Substitutions in a Nanobody Against an Alphaproteobacterial 2Fe-2S Ferredoxin

Target, 2Fe-2S ferredoxin from Alphaproteobacteria (possibly one domain of a longer protein): MKIFAKDRDGKEIEIEGRDGWTIMEMLREAGLPITAECGGACACATCHVYIDPEWVEKLTPASDMEVDMLDMALAVEPNSRLSCQLTCSEELDGIKVTLAPE
Starting binder, a nanobody of 124 residues: QVQLQQSGGGLVQAGGSLRLSCAASGRDFRILYTGWFRQAPGKEREFVGGISLIFDRTTYADSVRGRFTISRDDAKATVYLQMNSLKPEDTAVYYCATLISRDEDGTLVVRWIWGQGTQVTVSS

Here is the predicted structure of the unmutated complex.
């Protein structure tokens, strides 16, 4: 599956995802500046991304835990998600994400 | 283009050790991560362990933790899988897979390159 990412400077990155890995893990391993201080344990909001509007309704809804963590993030928008809570799968092929401002 | 060359497999008795190598060659790319995977006949490919070259972090599947160690030699662009205390259930074809990046006309393209596979057979 493929991930289309945009960093905070607008640079476009195409990433071949790996099934079972999180979007956060792929962004980090691809070298994008995503902090993920808790390592994907959903105990921080440092893996914050914006989901392209065409994809928002296709995703598994954020859990109560994710929503609570997002409340601690800056620049939260209706299309905000924690990328550690999104798992690479065939259903997400072509997903578009943008790193949130910090 | 980037190519991976694997080496170091073979036949070993239970309790023995083997060291697998995954050497990258090519130009105009950056190596980001190397993972080891294995596939036994009739089974799905499973993750064994990996190393992030960016974060200098290793991870291991529970089934091999404490027995397998991943290391690297950056000068040789090579990642190693040291397998100790081998068991018959470790018998599989082992693959290395390397996540690489290249800048392609202003777009950074990040993709997996797979090695050819190495047979490891552990006899009881």
């Amino acid at each position: 599956m493929k991930i289309f990412a945009k960093d905070r400077d607008g640079k476009e990155i195409e990433i071949e995802g790996r099934d079972g890995w999180t979007i956060m893990e792929m962004l980090r391993e691809a070298g994008l500046p995503i902090t993920a201080e808790c390592g994907g344990a959903c105990a921080c909001a440092t893996c914050h991304v914006y989901i392209d509007p065409e994809w928002v309704e296709k995703l598994t809804p954020a859990s109560d835990m994710e929503v609570d963590m997002l409340d601690m993030a800056l620049a939260v928008e209706p299309n905000s998600r924690l990328s550690c809570q999104l798992t690479c799968s065939e259903e997400l092929d072509g997903i578009k994400v943008t790193l949130a401002p910090e | 283009q980037v190519q991976l060359q694997q080496s170091g497999g073979g036949l070993v008795q239970a309790g023995g050790s083997l060291r697998l190598s995954c050497a990258a060659s090519g130009r105009d790319f950056r190596i980001l991560y190397t993972g080891w995977f294995r596939q036994a006949p009739g089974k799905e490919r499973e993750f064994v362990g990996g190393i992030s070259l960016i974060f200098d972090r290793t991870t291991y599947a529970d089934s091999v933790r404490g027995r397998f160690t991943i290391s690297r030699d950056d000068a040789k662009a090579t990642v190693y899988l040291q397998m100790n205390s081998l068991k018959p259930e470790d018998t599989a074809v082992y693959y290395c897979a390397t996540l690489i990046s290249r800048d392609e006309d202003g777009t950074l393209v990040v993709r997996w390159i797979w090695g050819q596979g190495t047979q490891v057979t552990v006899s009881s």

Ferredoxins of this family are small electron carriers that hold an iron-sulfur cluster. Every structure and binding outcome discussed here comes from a prediction model, not from an experiment. Residues are numbered sequentially along each chain.

The modelled site combines a target strand, K11 to E16, with a helical stretch, M26 to A30, and the loop residues G17, R18, W21 and G31. It is rich in acid (E12, E14, E16, E29), with greasy patches at I13, I15, W21, M26 and A30. In the starting binder, CDR3 lies along the strand: L108 and V110 pair with it backbone to backbone, while their side chains cover I13 and I15. W112 sits among E16, R18, W21 and M26, and L99 covers M26 and E29. CDR1 places L32 on A30 and Y33 on W21 and E29. In CDR2, S52 hydrogen-bonds to E29, and F55 rests on R28.

1. The first variant carries F55Y and R57I, both in CDR2. The effect of the pair is predicted to be favorable for binding, and it becomes the working design. F55 packs on R28, whereas Y55 makes only marginal contact with R28 and E29. R57 holds its positive charge near that of R28, and I57 touches nothing steadily. The contacts do not account for the gain, and the two substitutions are not separated.

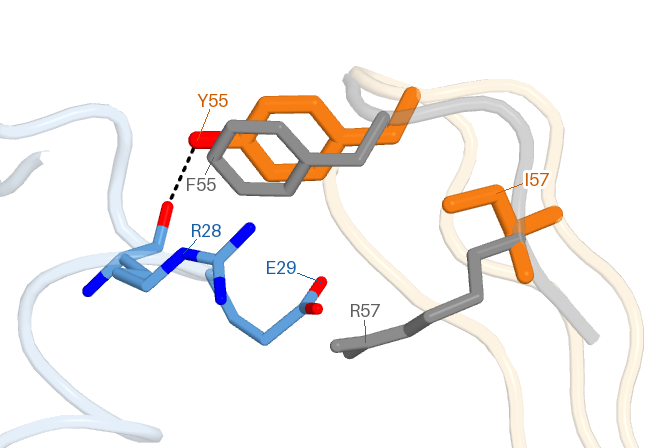
Close-up of F55Y and R57I near target residues R28 and E29, with the old side chains in gray, the new ones in orange and the target in blue. Dashes in these pictures mark polar contacts in a single prediction; the text goes by what most predictions agree on, which may be fewer bonds.

2. The second variant changes CDR1 through L32F and Y33M. In our computational screen, the pair is predicted to weaken binding greatly, and the working design stands. L32 packs on A30 and Y33 on W21; with both replaced, the model cannot place the binder with confidence. Methionine lacks the aromatic ring that tyrosine sets against W21, which may contribute.

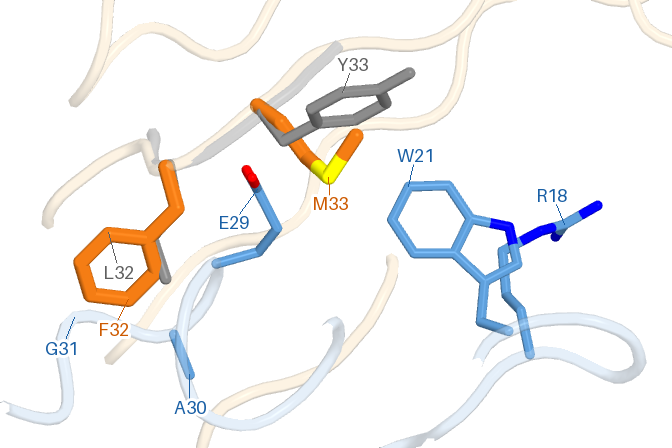
Close-up of L32F and Y33M near target residues R18, W21, E29, A30 and G31.

3. This variant joins L32M in CDR1 to L108F in CDR3. The two substitutions likely make a far looser binder than the working design, which is kept. L32 covers A30, and L108 packs on I13 while its backbone bonds with E12 and E14. No reliable placement remains for either new residue. Phenylalanine is bulkier than leucine and perhaps fits poorly over I13, though L32M may share the blame.

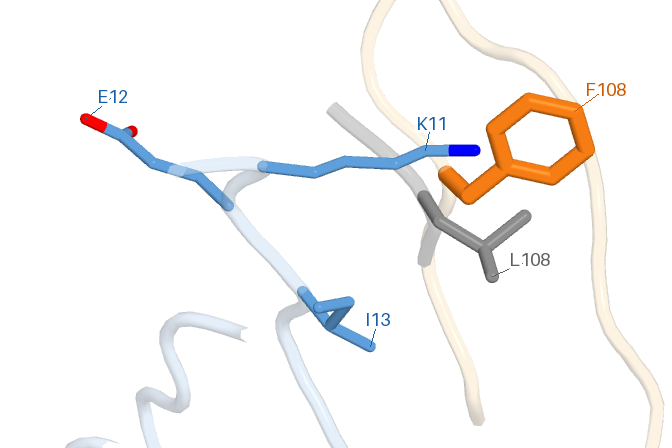
Close-up of L108F, laid onto the earlier design's pose, near target residues K11, E12 and I13.

4. Here L32F is combined with G106S in CDR3. For this variant, the predicted binding affinity declines sharply, and the working design is unchanged. L32 packs on A30, while G106 only grazes E12; afterwards neither position is modelled reliably at the interface. The larger phenylalanine may crowd the small A30, but G106S changes alongside it.

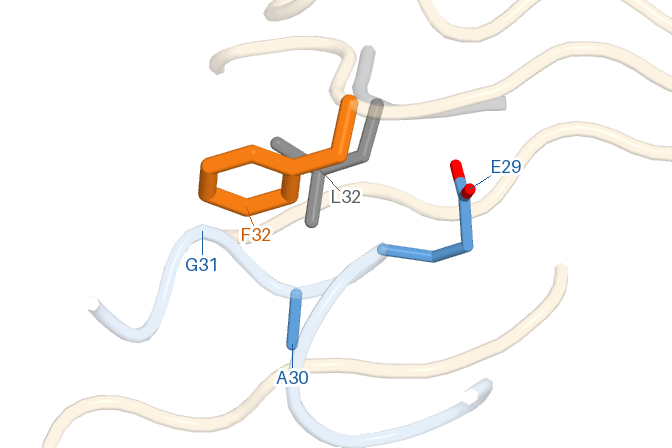
Close-up of L32F near target residues E29, A30 and G31.

5. The next variant pairs S52G in CDR2 with L108D in CDR3. Its effect is predicted to be strongly unfavorable for binding, and it is not carried forward. S52 hydrogen-bonds to E29, a bond that glycine has no side chain to make. L108 packs on I13 between E12 and E14, where aspartate would bring a negative charge among acids. Either loss could matter, and the modelled placement becomes uncertain.

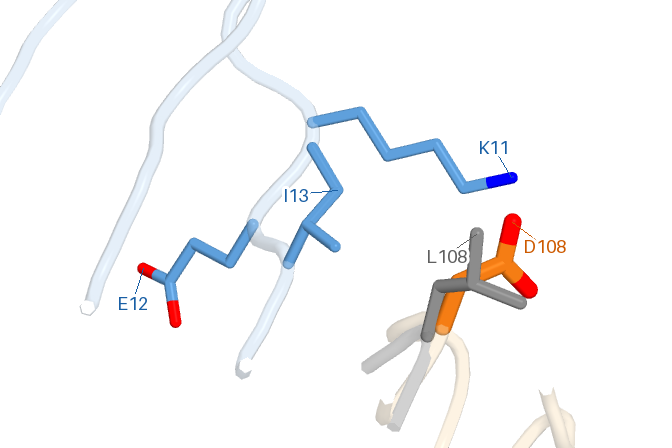
Close-up of L108D, laid onto the earlier design's pose, near target residues K11, E12 and I13.

6. Three substitutions come together in this variant: S52I and Y55L in CDR2, and V110S in CDR3. In our computational screen, the set is predicted to weaken binding by a wide margin, leaving the working design in place. V110 packs on I15 and A30, and its backbone bonds with E14 and E16. Serine is smaller and more polar, so it probably covers that greasy patch less well. Isoleucine also cannot replace the hydrogen bond from S52 to E29. The binder loses its dependable pose, and the contributions remain unresolved.

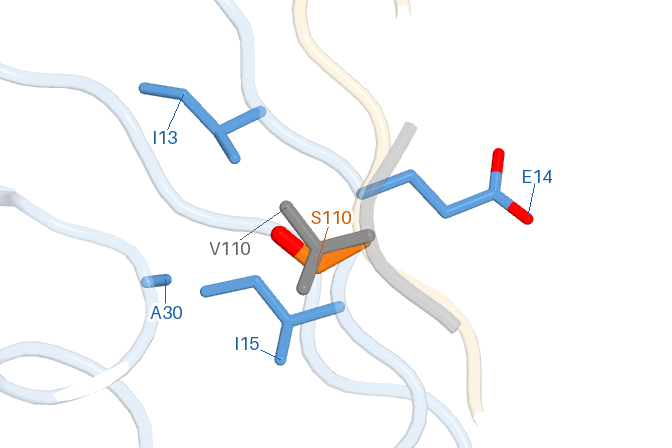
Close-up of V110S, laid onto the earlier design's pose, near target residues I13, E14, I15 and A30.

7. This variant holds Y55I in CDR2 with L99N and T107I in CDR3. Together they likely make the binder much looser than the working design, which is retained. L99 packs on M26 and E29, whereas Y55 and T107 make only light contact, with R28 and E29 and with E12 and E14 respectively. Polar asparagine is a poorer partner for M26 than leucine, a plausible part of the loss. None of the three new side chains is confidently placed.

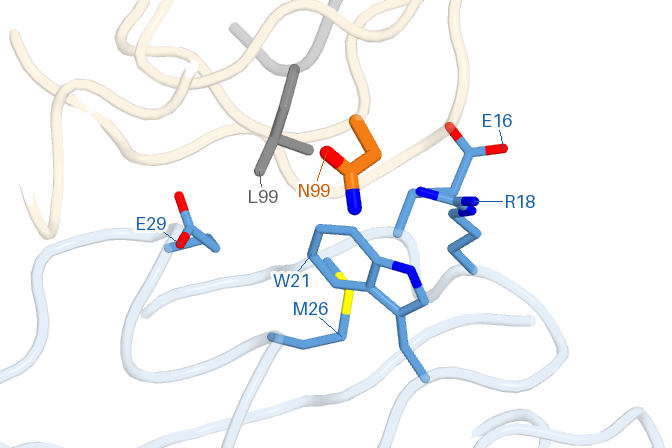
Close-up of L99N, laid onto the earlier design's pose, near target residues E16, R18, W21, M26 and E29.

8. The next variant brings in L32H from CDR1 and D103E and R111H from CDR3. For this variant, the predicted binding affinity improves greatly, and it becomes the new working design. The H32 side chain hydrogen-bonds to the backbone of E29 and still packs on A30. D103 has no steady partner, whereas E103 forms a salt bridge with K11. H111 keeps the packing of R111 on E16. The two added polar contacts probably help, but their shares cannot be divided.

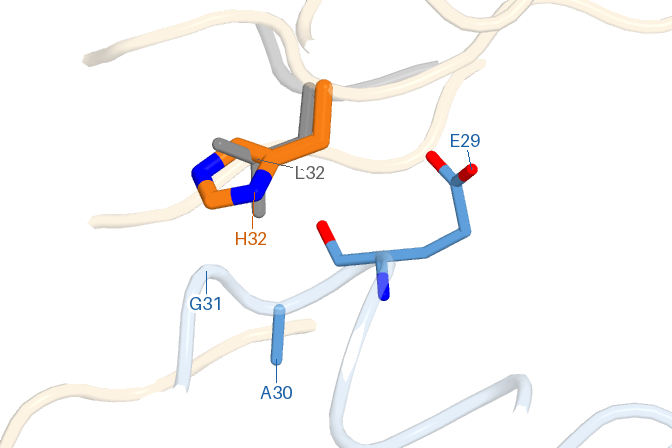
Close-up of L32H near target residues E29, A30 and G31.

9. This variant introduces three basic residues: S52R in CDR2, and L99K and V109K in CDR3. Their combined effect is predicted to be highly unfavorable for binding, and the working design remains. S52 bonds to E29, L99 packs on M26 and E29, and V109 lies loosely near E14. Nearby acids might seem to welcome positive charge, yet no trustworthy pose results. Lysine's charge is probably a poor match for M26.

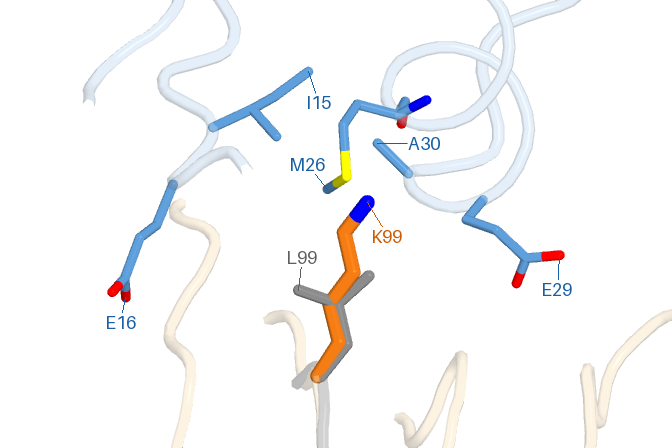
Close-up of L99K, laid onto the earlier design's pose, near target residues I15, E16, M26, E29 and A30.

10. Y55D in CDR2 is joined here by G106N and L108F in CDR3. In our computational screen, the trio is predicted to weaken binding severely, and none of it is kept. In the working design, the Y55 side chain bonds to the backbone of R28 and packs on R28 and E29. The G106 backbone bonds to K11, and L108 covers I13. Bulky F108 may again suit I13 badly, but all three positions change at once and the pose becomes unreliable.

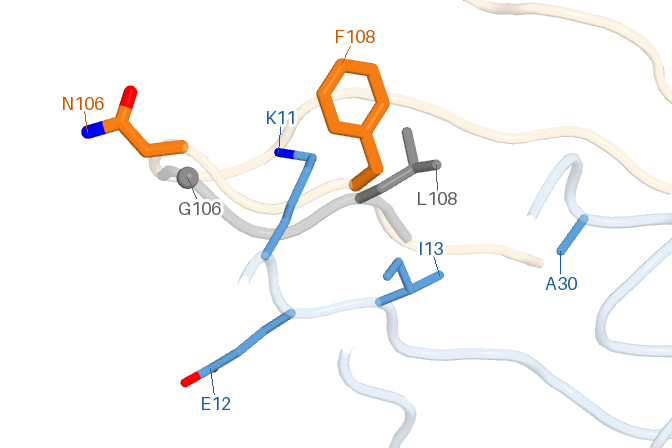
Close-up of L108F and G106N, laid onto the earlier design's pose, near target residues K11, E12, I13 and A30.

11. This variant combines S52Y in CDR2 with L99Q in CDR3. The pair likely makes a far looser binder than the working design, which continues unchanged. S52 is a small residue bonded to E29, and L99 packs on M26 and E29. Tyrosine is much larger than serine, and glutamine more polar than leucine; either mismatch might explain why the model finds no secure placement.

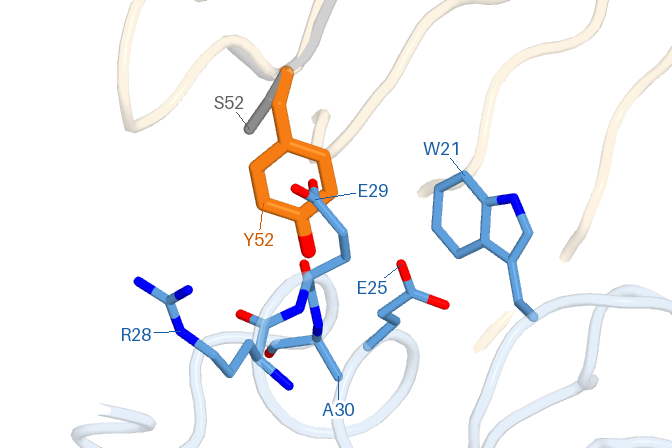
Close-up of S52Y, laid onto the earlier design's pose, near target residues W21, E25, R28, E29 and A30.

12. Here Y33K in CDR1 accompanies E103N in CDR3. For this variant, the predicted binding affinity falls steeply, and the working design is kept. Y33 packs on W21 and E29, and E103 forms a salt bridge with K11. Lysine has no aromatic ring for W21, and asparagine has no charge for K11. Both losses plausibly count, though the pose is too uncertain to apportion them.

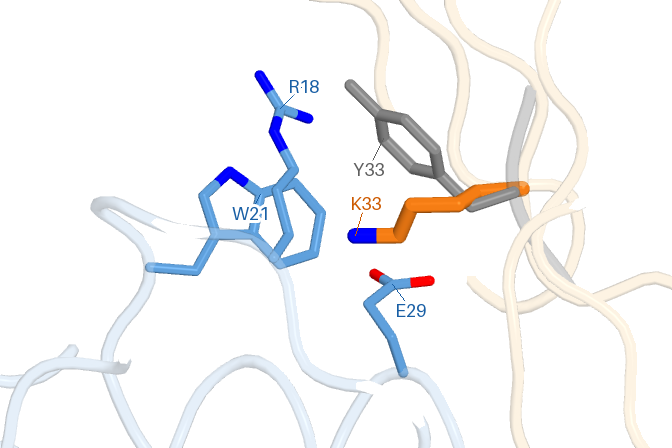
Close-up of Y33K, laid onto the earlier design's pose, near target residues R18, W21 and E29.

13. Two CDR2 substitutions follow, Y55L and I57R, the second restoring the starting residue. Their effect is predicted to be favorable for binding, and the variant becomes the working design. L55 gives up the hydrogen bond from Y55 to the backbone of R28 but still packs on R28 and E29. Neither I57 nor R57 has a steady partner. The contacts therefore do not explain the gain.

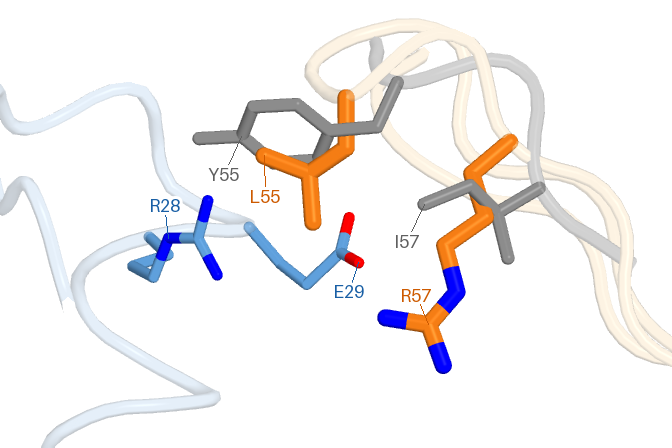
Close-up of Y55L and I57R near target residues R28 and E29.

14. The next variant places two tyrosines in CDR2, S52Y and L55Y. In our computational screen, the pair is predicted to weaken binding heavily, and the working design holds. S52 bonds to E29, and L55 packs on R28 and E29. Since earlier working designs accept Y55, the bulk of Y52 is the likelier problem, although the pair is not tested apart and the pose is unclear.

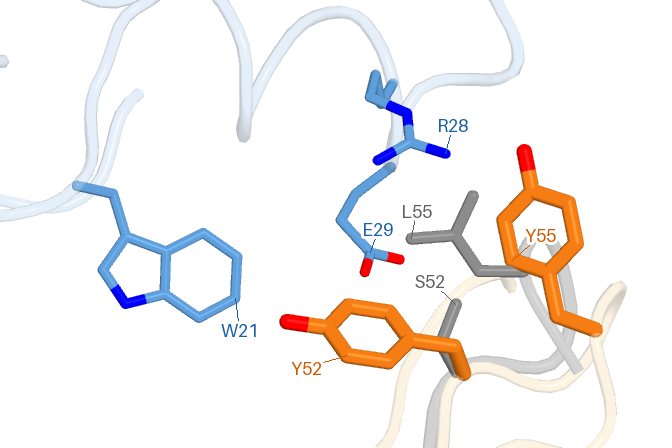
Close-up of S52Y and L55Y, laid onto the earlier design's pose, near target residues W21, R28 and E29.

15. This variant alters neighboring CDR3 residues through G106P and T107L. The two likely make the binder far looser than the working design, which is not replaced. The G106 backbone bonds to K11, and T107 packs on E12 and E14. Proline is rigid where glycine is flexible, so it may disturb this stretch; T107L could also contribute. The model no longer settles on a dependable arrangement.

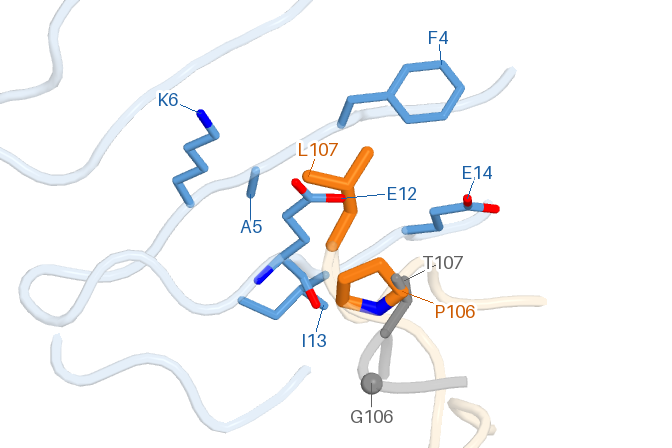
Close-up of T107L and G106P, laid onto the earlier design's pose, near target residues F4, A5, K6, E12, I13 and E14.

16. The last variant carries E103D and T107S, both in CDR3. For it, the predicted binding affinity drops markedly, and the working design stays. The binder shifts on the target: D103 loses the salt bridge to K11, and S107 loses the packing on E12 and E14. Y33 also leaves E29, the G106 backbone bond to K11 disappears, and W112 leaves M26. Aspartate keeps the charge but is shorter than glutamate, which may put K11 out of reach.

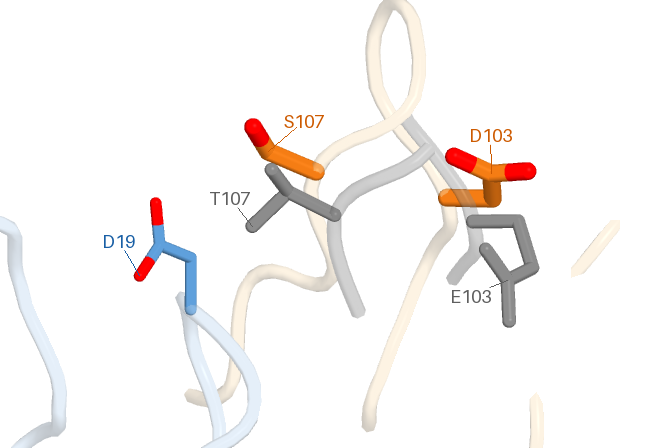
Close-up of T107S and E103D, with the old binder laid onto the new pose, near target residue D19.

The best design overall is therefore the variant with Y55L and I57R, built on the two earlier gains. It differs from the start by L32H, F55L, D103E and R111H, and is predicted to bind far more strongly, with a confidently modelled interface.
Final binder: QVQLQQSGGGLVQAGGSLRLSCAASGRDFRIHYTGWFRQAPGKEREFVGGISLILDRTTYADSVRGRFTISRDDAKATVYLQMNSLKPEDTAVYYCATLISREEDGTLVVHWIWGQGTQVTVSS

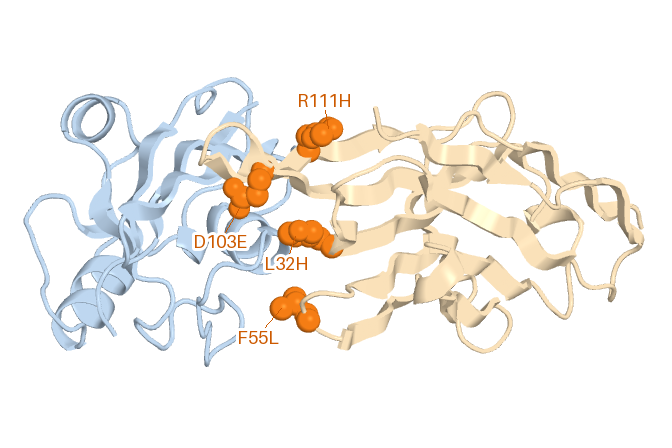
The whole final complex, with the target in pale blue, the binder in pale orange and the side chains that differ from the start as orange spheres.

Taken together, the predictions favor a binder that lays CDR3 along the target's acidic strand and closes CDR1 and CDR2 over its helix. L108 and V110 carry the strand pairing and appear to need greasy side chains of moderate size; phenylalanine or aspartate at 108 and serine at 110 appear only in variants that fail in the model. L99 seems to want to remain greasy against M26, since asparagine, lysine and glutamine all coincide with large predicted losses. W112 is never varied, but its many contacts argue for leaving it alone.

Around the helix, position 33 favors an aromatic residue facing W21, and position 52 a small side chain that can bond to E29. Histidine at 32 offers both a polar contact and packing on A30. Position 55 is more forgiving, as phenylalanine, tyrosine and leucine all occur in working designs, while position 57 shows no clear preference. At 103, glutamate's length and charge together appear to suit K11, and nearby G106 and T107 are best left as they are. Nearly all these substitutions are tested in combination, so each lesson remains a lean, not a proof. What the predictions advise against is added bulk at 52, polar or charged replacements at 99, and the assumption that any positive charge near the target's acids will help.